The starting design is a nanobody that lies against an NAD(P)H-binding protein from Lactobacillaceae, using framework residues as well as all three CDRs. Both chains are numbered sequentially, so the nanobody positions do not follow an antibody numbering scheme.

Target sequence: MKIAISAATGHFGQLAIQELLKTVAAGDIVAVVRNREKGQRLLPAGITVRQADYTDEVAMTTALAGIDRLLFISSVPGGPVSRQQQHANVVKAAQAAGVSYVAPALRRRIRLSHRYLKIMWLLKLY

Starting nanobody: QVQLQESGGGLVQAGGSLRLSCAASGSTFSIQVAGWYRQAPGKQREFVAISYDKNERYAGSVKGRFTISRDNAKNTVYLQMNSLEPEDTAVYYCNVLINDDTYWGQGTQVTVSA

Backbone model:
């Protein structure tokens, strides 16, 4: 069972990975990031780092290959593609790649409780 | 530097078959993920098939007609296209993940005449 985290080098993404590592092996975690070198530098050893941007549905499909669960972390507003289009790209990519479950991570809801993220992911596994 | 060479496209009558190849060179690493995408004139590029580990997934429009496969010894991915229809006319692109980086082929034209 493999879990991907999008936008994983951001503050929330790094916290989510730290929480997942308490119960999920590093080899089962894939970080999807815009800058692969930055991801390899900032993220814990053993985490697979794949490059994809929310603006590129096709690259995202390839990056999500073999992924069972995706934690979709919303992008910062103001990019070259609307947040709605980014969400649509990620959803289409996840469907094409065969991702079974996509959990949206709203910064306000989750930033105050790392246990919420853990409970949500674990309960959906069983 | 990784380079992808696509081949096998061409003109074929409806009901015919073609086999596309995409050979990766310039790396000692194996292909981790292989995919085929296509773009018809005036349309956005769309997903066709993807292969990772021992799994394969297909777009609904090609399921049962197209088969993706790989030869790891040759670092090559294939797309067998059977029962071709005029709606399959497009430029076909391979996309691969090697050593956690993605690469695109140049595209090969497939034209299916009625």
């Amino acid at each position: 069972m493999k879990i991907a985290i999008s936008a994983a080098t951001g503050h929330f993404g790094q916290l989510a990975i730290q929480e997942l590592l308490k119960t999920v092996a590093a080899g089962d975690i894939v970080a999807v990031v815009r800058n692969r070198e930055k991801g390899q530098r900032l993220l814990p050893a053993g985490i697979t780092v794949r490059q994809a941007d929310y603006t590129d549905e096709v690259a995202m499909t390839t990056a999500l290959a073999g992924i069972d669960r995706l934690l979709f972390i919303s992008s910062v507003p103001g990019g070259p593609v609307s947040r709605q289009q980014q969400h649509a790209n990620v959803v289409k990519a996840a469907q094409a790649a065969g991702v079974s479950y996509v959990a949206p991570a709203l910064r306000r809801r989750i930033r105050l409780s790392h246990r919420y993220l853990k409970i949500m992911w674990l309960l959906k596994l069983y | 530097q990784v380079q992808l060479q696509e081949s096998g496209g061409g003109l074929v009558q409806a009901g015919g078959s073609l086999r596309l190849s995409c050979a990766a060179s310039g790396s000692t690493f194996s292909i981790q993920v292989a995919g085929w995408y296509r773009q018809a004139p005036g349309k956005q590029r769309e997903f066709v098939a993807i292969s990772y580990d021992k799994n394969e997934r297909y777009a609904g429009s090609v399921k049962g007609r197209f088969t993706i496969s790989r030869d790891n010894a040759k670092n090559t991915v294939y797309l067998q296209m059977n029962s071709l229809e005029p709606e399959d006319t497009a430029v076909y692109y391979c996309n691969v993940l090697i050593n956690d980086d993605t690469y695109w082929g140049q595209g090969t034209q497939v034209t299916v005449s009625a």

The binder's Tyr37, Phe47 and Trp104, with Val33 from CDR1 and Ile50 and Tyr52 from CDR2, cover a target helix and the loop after it, from Val58 to Gly66. To one side, binder Arg57 reaches the end of another helix at target Ala96. To the other, CDR3 meets target Arg36 and the strand carrying Arg50. Every structure here, and every gain, loss or tie in binding, is a computational estimate rather than a measurement.

The p.Ile50His candidate is predicted to bind far more weakly than the starting design. Binder Ile50 rests against target Thr61, and with histidine there the complex cannot be modelled reliably. A polar ring is probably a poor replacement for an aliphatic side chain on a surface of threonines and alanines.

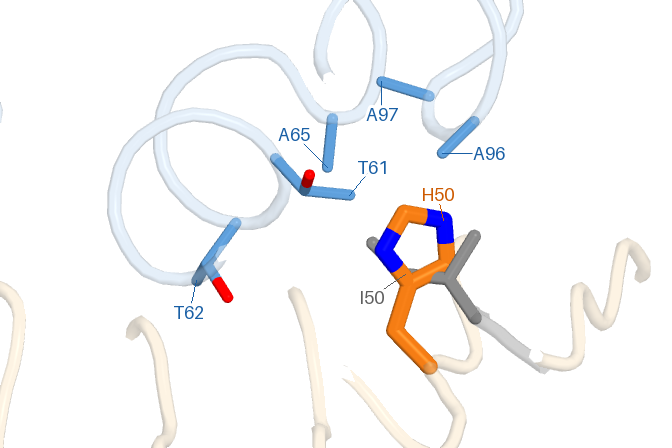
The p.Ile50His site, with the old side chain in gray, the new one in orange, and target Thr61, Thr62, Ala65, Ala96 and Ala97 in blue. In every panel, a dashed line is a polar contact in that particular model; the description keeps to bonds found in a majority of the models.

For p.Arg57Ser, the computed binding call is a large loss. Binder Arg57 hydrogen-bonds to the backbone of target Gln95 and Ala96 and lies along Ala97 and Gly98. Carbonyls at the end of a helix are natural partners for a guanidinium group, and serine is likely too short to reach them. The candidate has no dependable placement on the target.

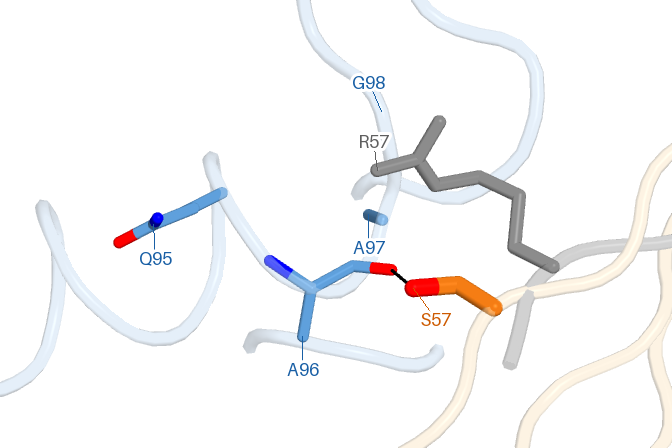
The p.Arg57Ser substitution beside target Gln95, Ala96, Ala97 and Gly98.

Under p.Arg57Leu, predicted binding is much worse, and the docking is again uncertain. Leucine offers more nonpolar surface than serine, but its side chain cannot donate hydrogen bonds to the target backbone. Hydrophobic contact alone seems insufficient here.

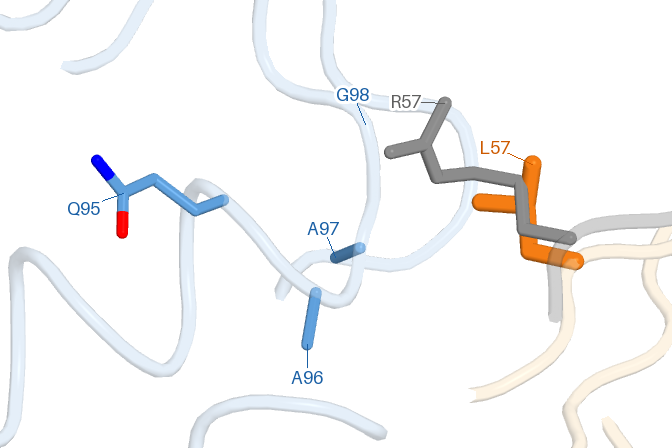
Target residues Gln95 to Gly98 around p.Arg57Leu.

The p.Asp100Lys candidate is expected to bind more weakly than the current lead, still the starting design. Binder Asp100 hydrogen-bonds to target Arg36 through its backbone, whereas Lys100 leans on Arg36 and Val49 and pairs backbone to backbone with target Gln51. Binder Asn95 and Thr102 pick up contacts with target Val58 and Thr62, respectively, but binder Asn99 loses its bond to Arg36. That loss, together with a positive charge next to an arginine, may outweigh the additions.

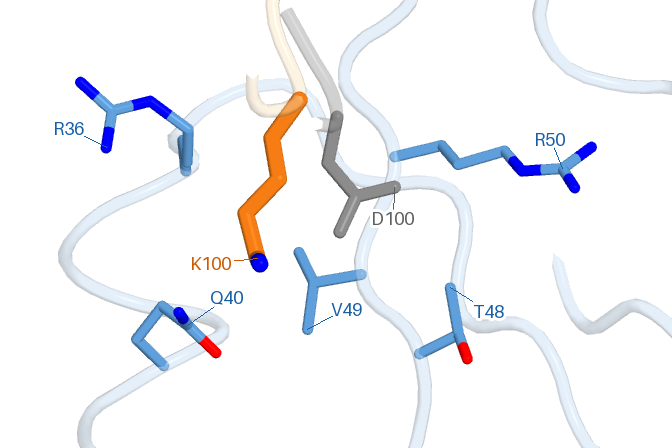
The p.Asp100Lys substitution with target Arg36, Gln40, Thr48, Val49 and Arg50.

With p.Val33His, the predicted call is a steep loss. Binder Val33 nestles against target Thr62 and Ala65, in the middle of the interface. The histidine candidate yields no trustworthy complex, plausibly because the ring is too large and polar for that space.

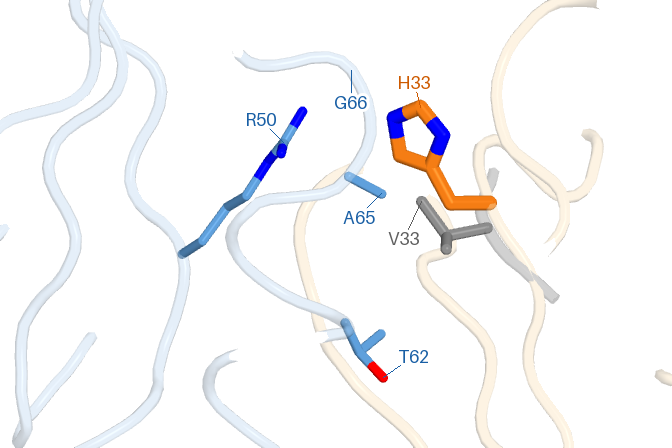
A close view of p.Val33His near target Arg50, Thr62, Ala65 and Gly66.

Under p.Arg57Phe, modelled binding is far worse, with no settled orientation on the target. An aromatic ring restores bulk but cannot replace the arginine's hydrogen bonds. Serine, leucine and phenylalanine all fare badly, which suggests that the position needs reach and hydrogen-bond donors together.

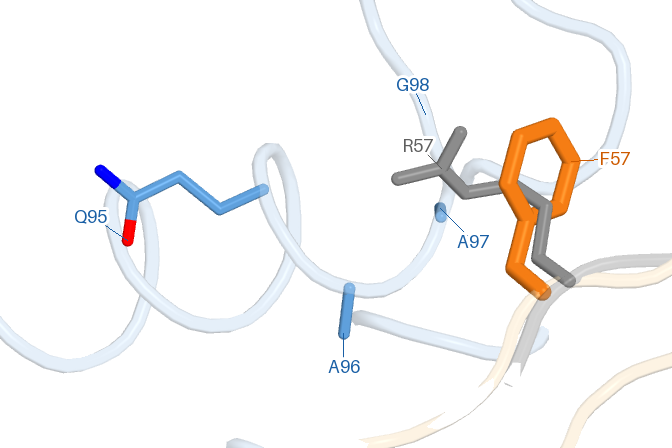
The p.Arg57Phe substitution facing target Gln95, Ala96, Ala97 and Gly98.

The p.Ile50Thr candidate is predicted to show much weaker binding than the current lead. Threonine keeps the β-branch of the isoleucine that touches target Thr61, but it is shorter and carries a hydroxyl, and the resulting model is unreliable. Since the outcome resembles that of histidine, the likeliest reading is that binder position 50 prefers a nonpolar side chain.

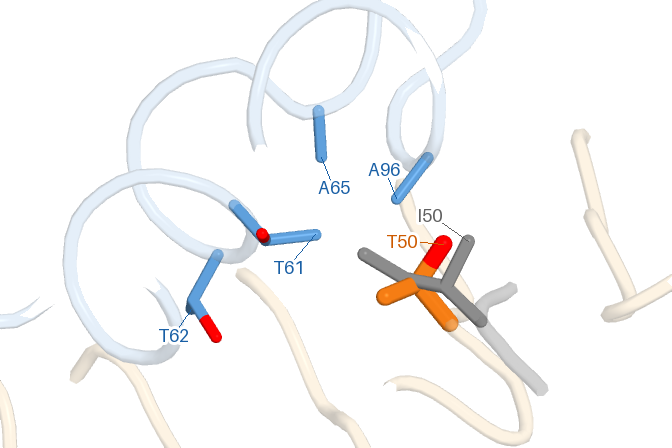
Target Thr61, Thr62, Ala65 and Ala96 around p.Ile50Thr.

The computed call for p.Tyr52Gln is a large loss. Binder Tyr52 lies over target Ala65 and Gly66, where the glycine leaves the loop backbone open to a flat ring. A flexible, polar glutamine probably covers this patch poorly, and the candidate cannot be placed with any certainty.

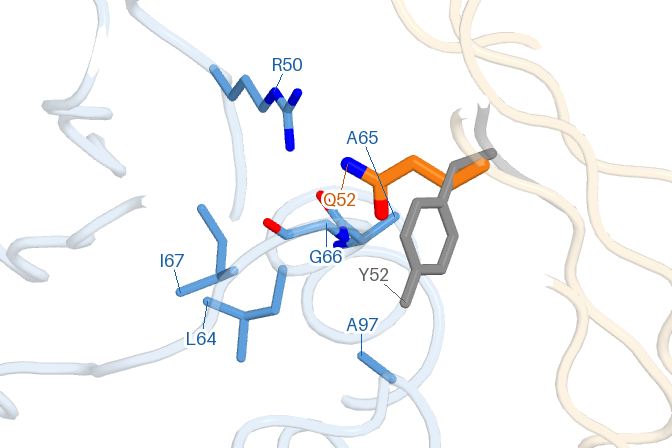
The p.Tyr52Gln candidate laid onto the earlier design's pose, with target Arg50, Leu64, Ala65, Gly66, Ile67 and Ala97.

Under p.Tyr52Trp, predicted binding is better, and this candidate becomes the current lead. Tryptophan covers the same target residues, Ala65 and Gly66, with a broader ring. Elsewhere, binder Thr102 gains a hydrogen bond to target Gln51 and a contact with Thr62, while the bonds from binder Tyr37 to Thr62 and from the binder's Asp100 backbone to target Arg36 disappear. Taken with the glutamine result, this points to a preference for aromatic surface, although the shifts elsewhere may contribute.

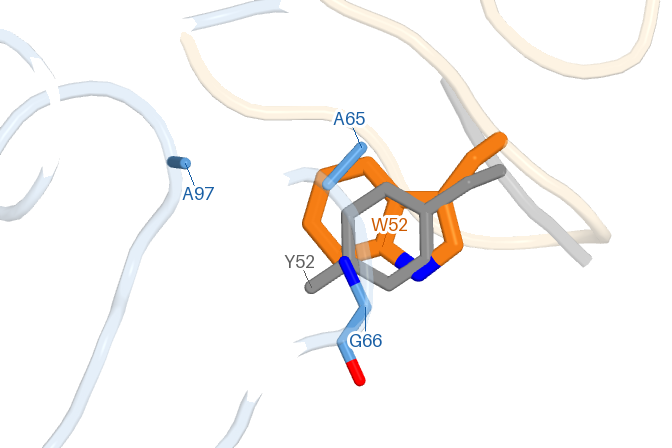
The p.Tyr52Trp substitution with target Ala65, Gly66 and Ala97.

The p.Leu97Lys candidate, built on the Trp52 design, is predicted to bind far more weakly than that lead. Binder Leu97 sits against target Arg50, whose long side chain offers nonpolar surface as well as charge. Lysine gives up the branched hydrophobic tip and brings a like charge, and no credible complex emerges.

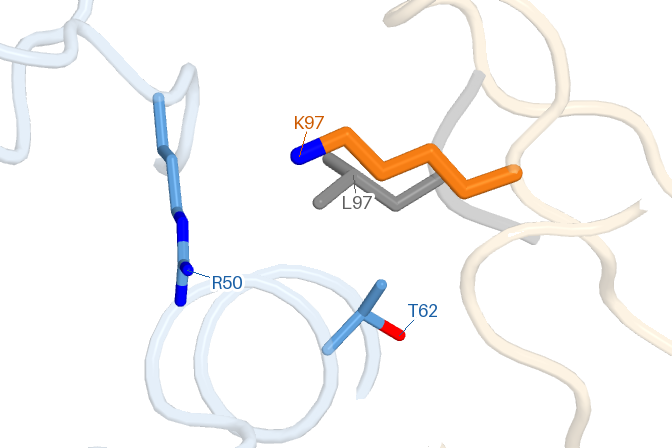
The p.Leu97Lys substitution next to target Arg50 and Thr62.

For p.Asn99Gly, the modelled binding call is a heavy loss, and the binder's position becomes uncertain. Binder Asn99 bonds to target Arg36 through its backbone, which glycine also has, so the contact does not explain the result. The asparagine may help hold the CDR3 turn in shape.

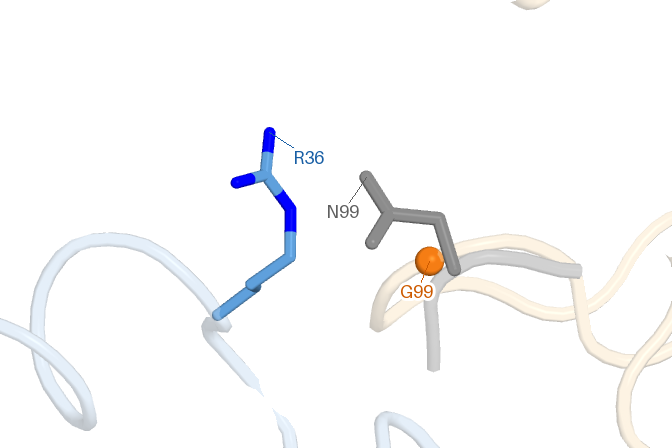
Target Arg36 and the p.Asn99Gly site.

Under p.Leu97Val, binding is expected to be much worse, again without a reliable model. Valine is hydrophobic but shorter than leucine, and may fall short of target Arg50. With lysine also doing poorly, binder position 97 appears to need both the length and the nonpolar character of leucine.

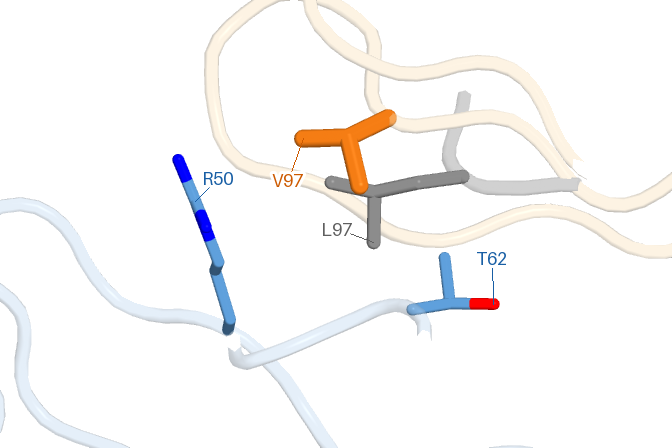
A close view of p.Leu97Val with target Arg50 and Thr62.

The p.Asn99Asp candidate is expected to bind far more weakly than the current lead. Binder Asp99 keeps the backbone hydrogen bond to target Arg36 and adds a salt bridge to it, while binder Asp101 loses its close packing against that arginine. These contacts hardly account for so large a drop. A run of three aspartates could unsettle the turn, which would fit the idea, raised by glycine, that asparagine supports the loop's shape.

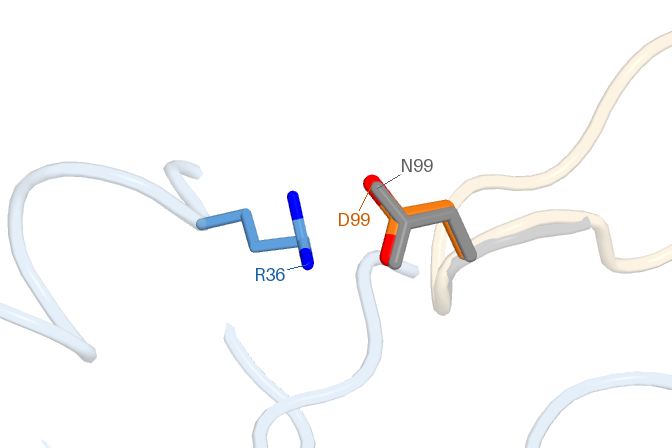
The p.Asn99Asp substitution beside target Arg36.

The predicted call for p.Thr102Gln is a gain, and it joins Trp52 in the current lead. Binder Thr102 hydrogen-bonds to target Gln51 and touches Thr62. The longer glutamine bonds to the backbone of both Gln51 and Ala59 and fits against Ala59 and Thr62, so its amide seems well suited to bridging the target's strand and helix. Binder Tyr37 recovers its hydrogen bond to Thr62, binder Asn95 settles against the same residue, and the binder's Asp100 backbone again bonds to target Arg36.

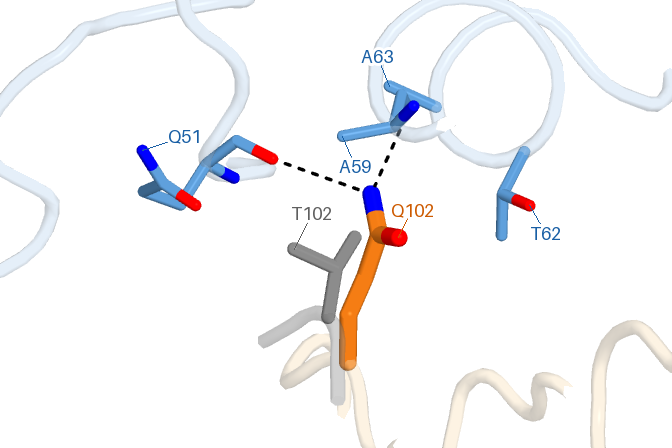
The p.Thr102Gln substitution among target Gln51, Ala59, Thr62 and Ala63.

Under p.Asn95Arg, computed binding is essentially unaffected, so the substitution is not carried forward. Binder Asn95 touches and hydrogen-bonds to target Thr62. Arginine instead forms a salt bridge with target Asp56 and runs along Val58 and Ala59, while binder Trp104 loses its contact with Val58. The exchange appears roughly even.

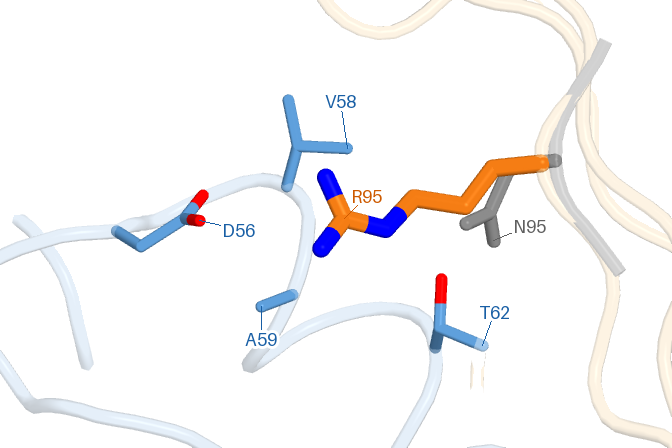
Target Asp56, Val58, Ala59 and Thr62 around p.Asn95Arg.

The p.Asp101Leu candidate is expected to bind more strongly than the current lead, and it is kept. Binder Asp101 makes a salt bridge with target Arg36; leucine gives that up but rests against both Arg36 and Gln51. An exposed salt bridge often yields little once desolvation is paid for, so covering the stems of these side chains may be worth more. The rest of the interface adjusts too. Binder Tyr37 adds hydrogen bonds to the backbone of target Val58 and Thr62, binder Ile50 trades target Thr61 for Ala65, and the bond from the binder's Asp100 backbone to Arg36 is lost.

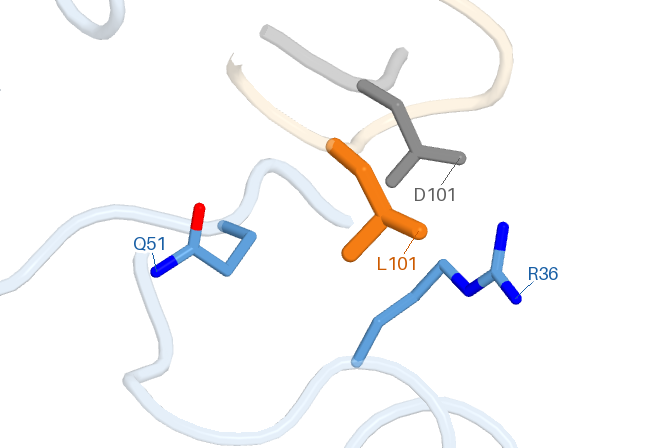
The p.Asp101Leu substitution with target Arg36 and Gln51.

The best design overall is p.Tyr52Trp + p.Asp101Leu + p.Thr102Gln. It is predicted to bind far better than the starting design, and its interface is modelled with confidence.

Final nanobody: QVQLQESGGGLVQAGGSLRLSCAASGSTFSIQVAGWYRQAPGKQREFVAISWDKNERYAGSVKGRFTISRDNAKNTVYLQMNSLEPEDTAVYYCNVLINDLQYWGQGTQVTVSA

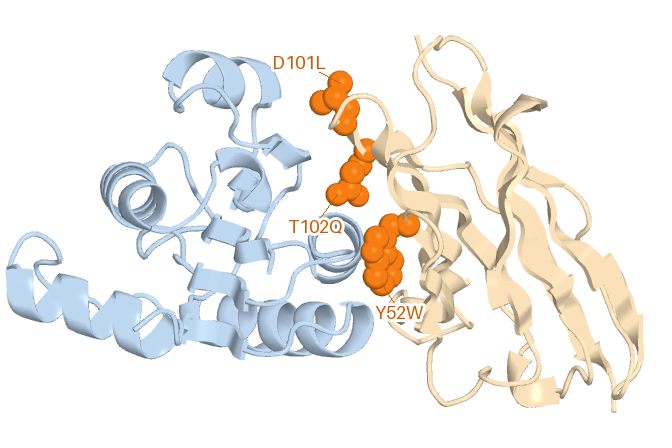
The whole final complex, with the target in pale blue, the binder in pale orange, and the side chains that differ from the start as orange spheres.

For this target, the predictions favor nonpolar cover over its small residues, secured by hydrogen bonds to its backbone. On the binder, that means compact aliphatic side chains at Val33 and Ile50, a broad aromatic at position 52 over target Ala65 and Gly66, and Arg57 at the helix end around target Ala96. The binder's Tyr37, Arg45, Phe47 and Trp104, never varied here, complete the cover around target Val58, Thr61 and Thr62.

In CDR3, the models prefer Leu97 against target Arg50, asparagine at 99, leucine at 101 against target Arg36 and Gln51, and glutamine at 102 to reach the backbone of target Gln51 and Ala59. Binder position 95 accepts either asparagine or arginine. The substitutions to avoid are polar ones at binder positions 33, 50 and 52, those that strip position 57 of its reach or its donors, valine at 97, glycine or aspartate at 99, and lysine at 97 or 100, near the target's arginines. Salt bridges are a poor guide here: neither candidate that adds one improves predicted binding, while the one that trades a salt bridge for nonpolar contact does.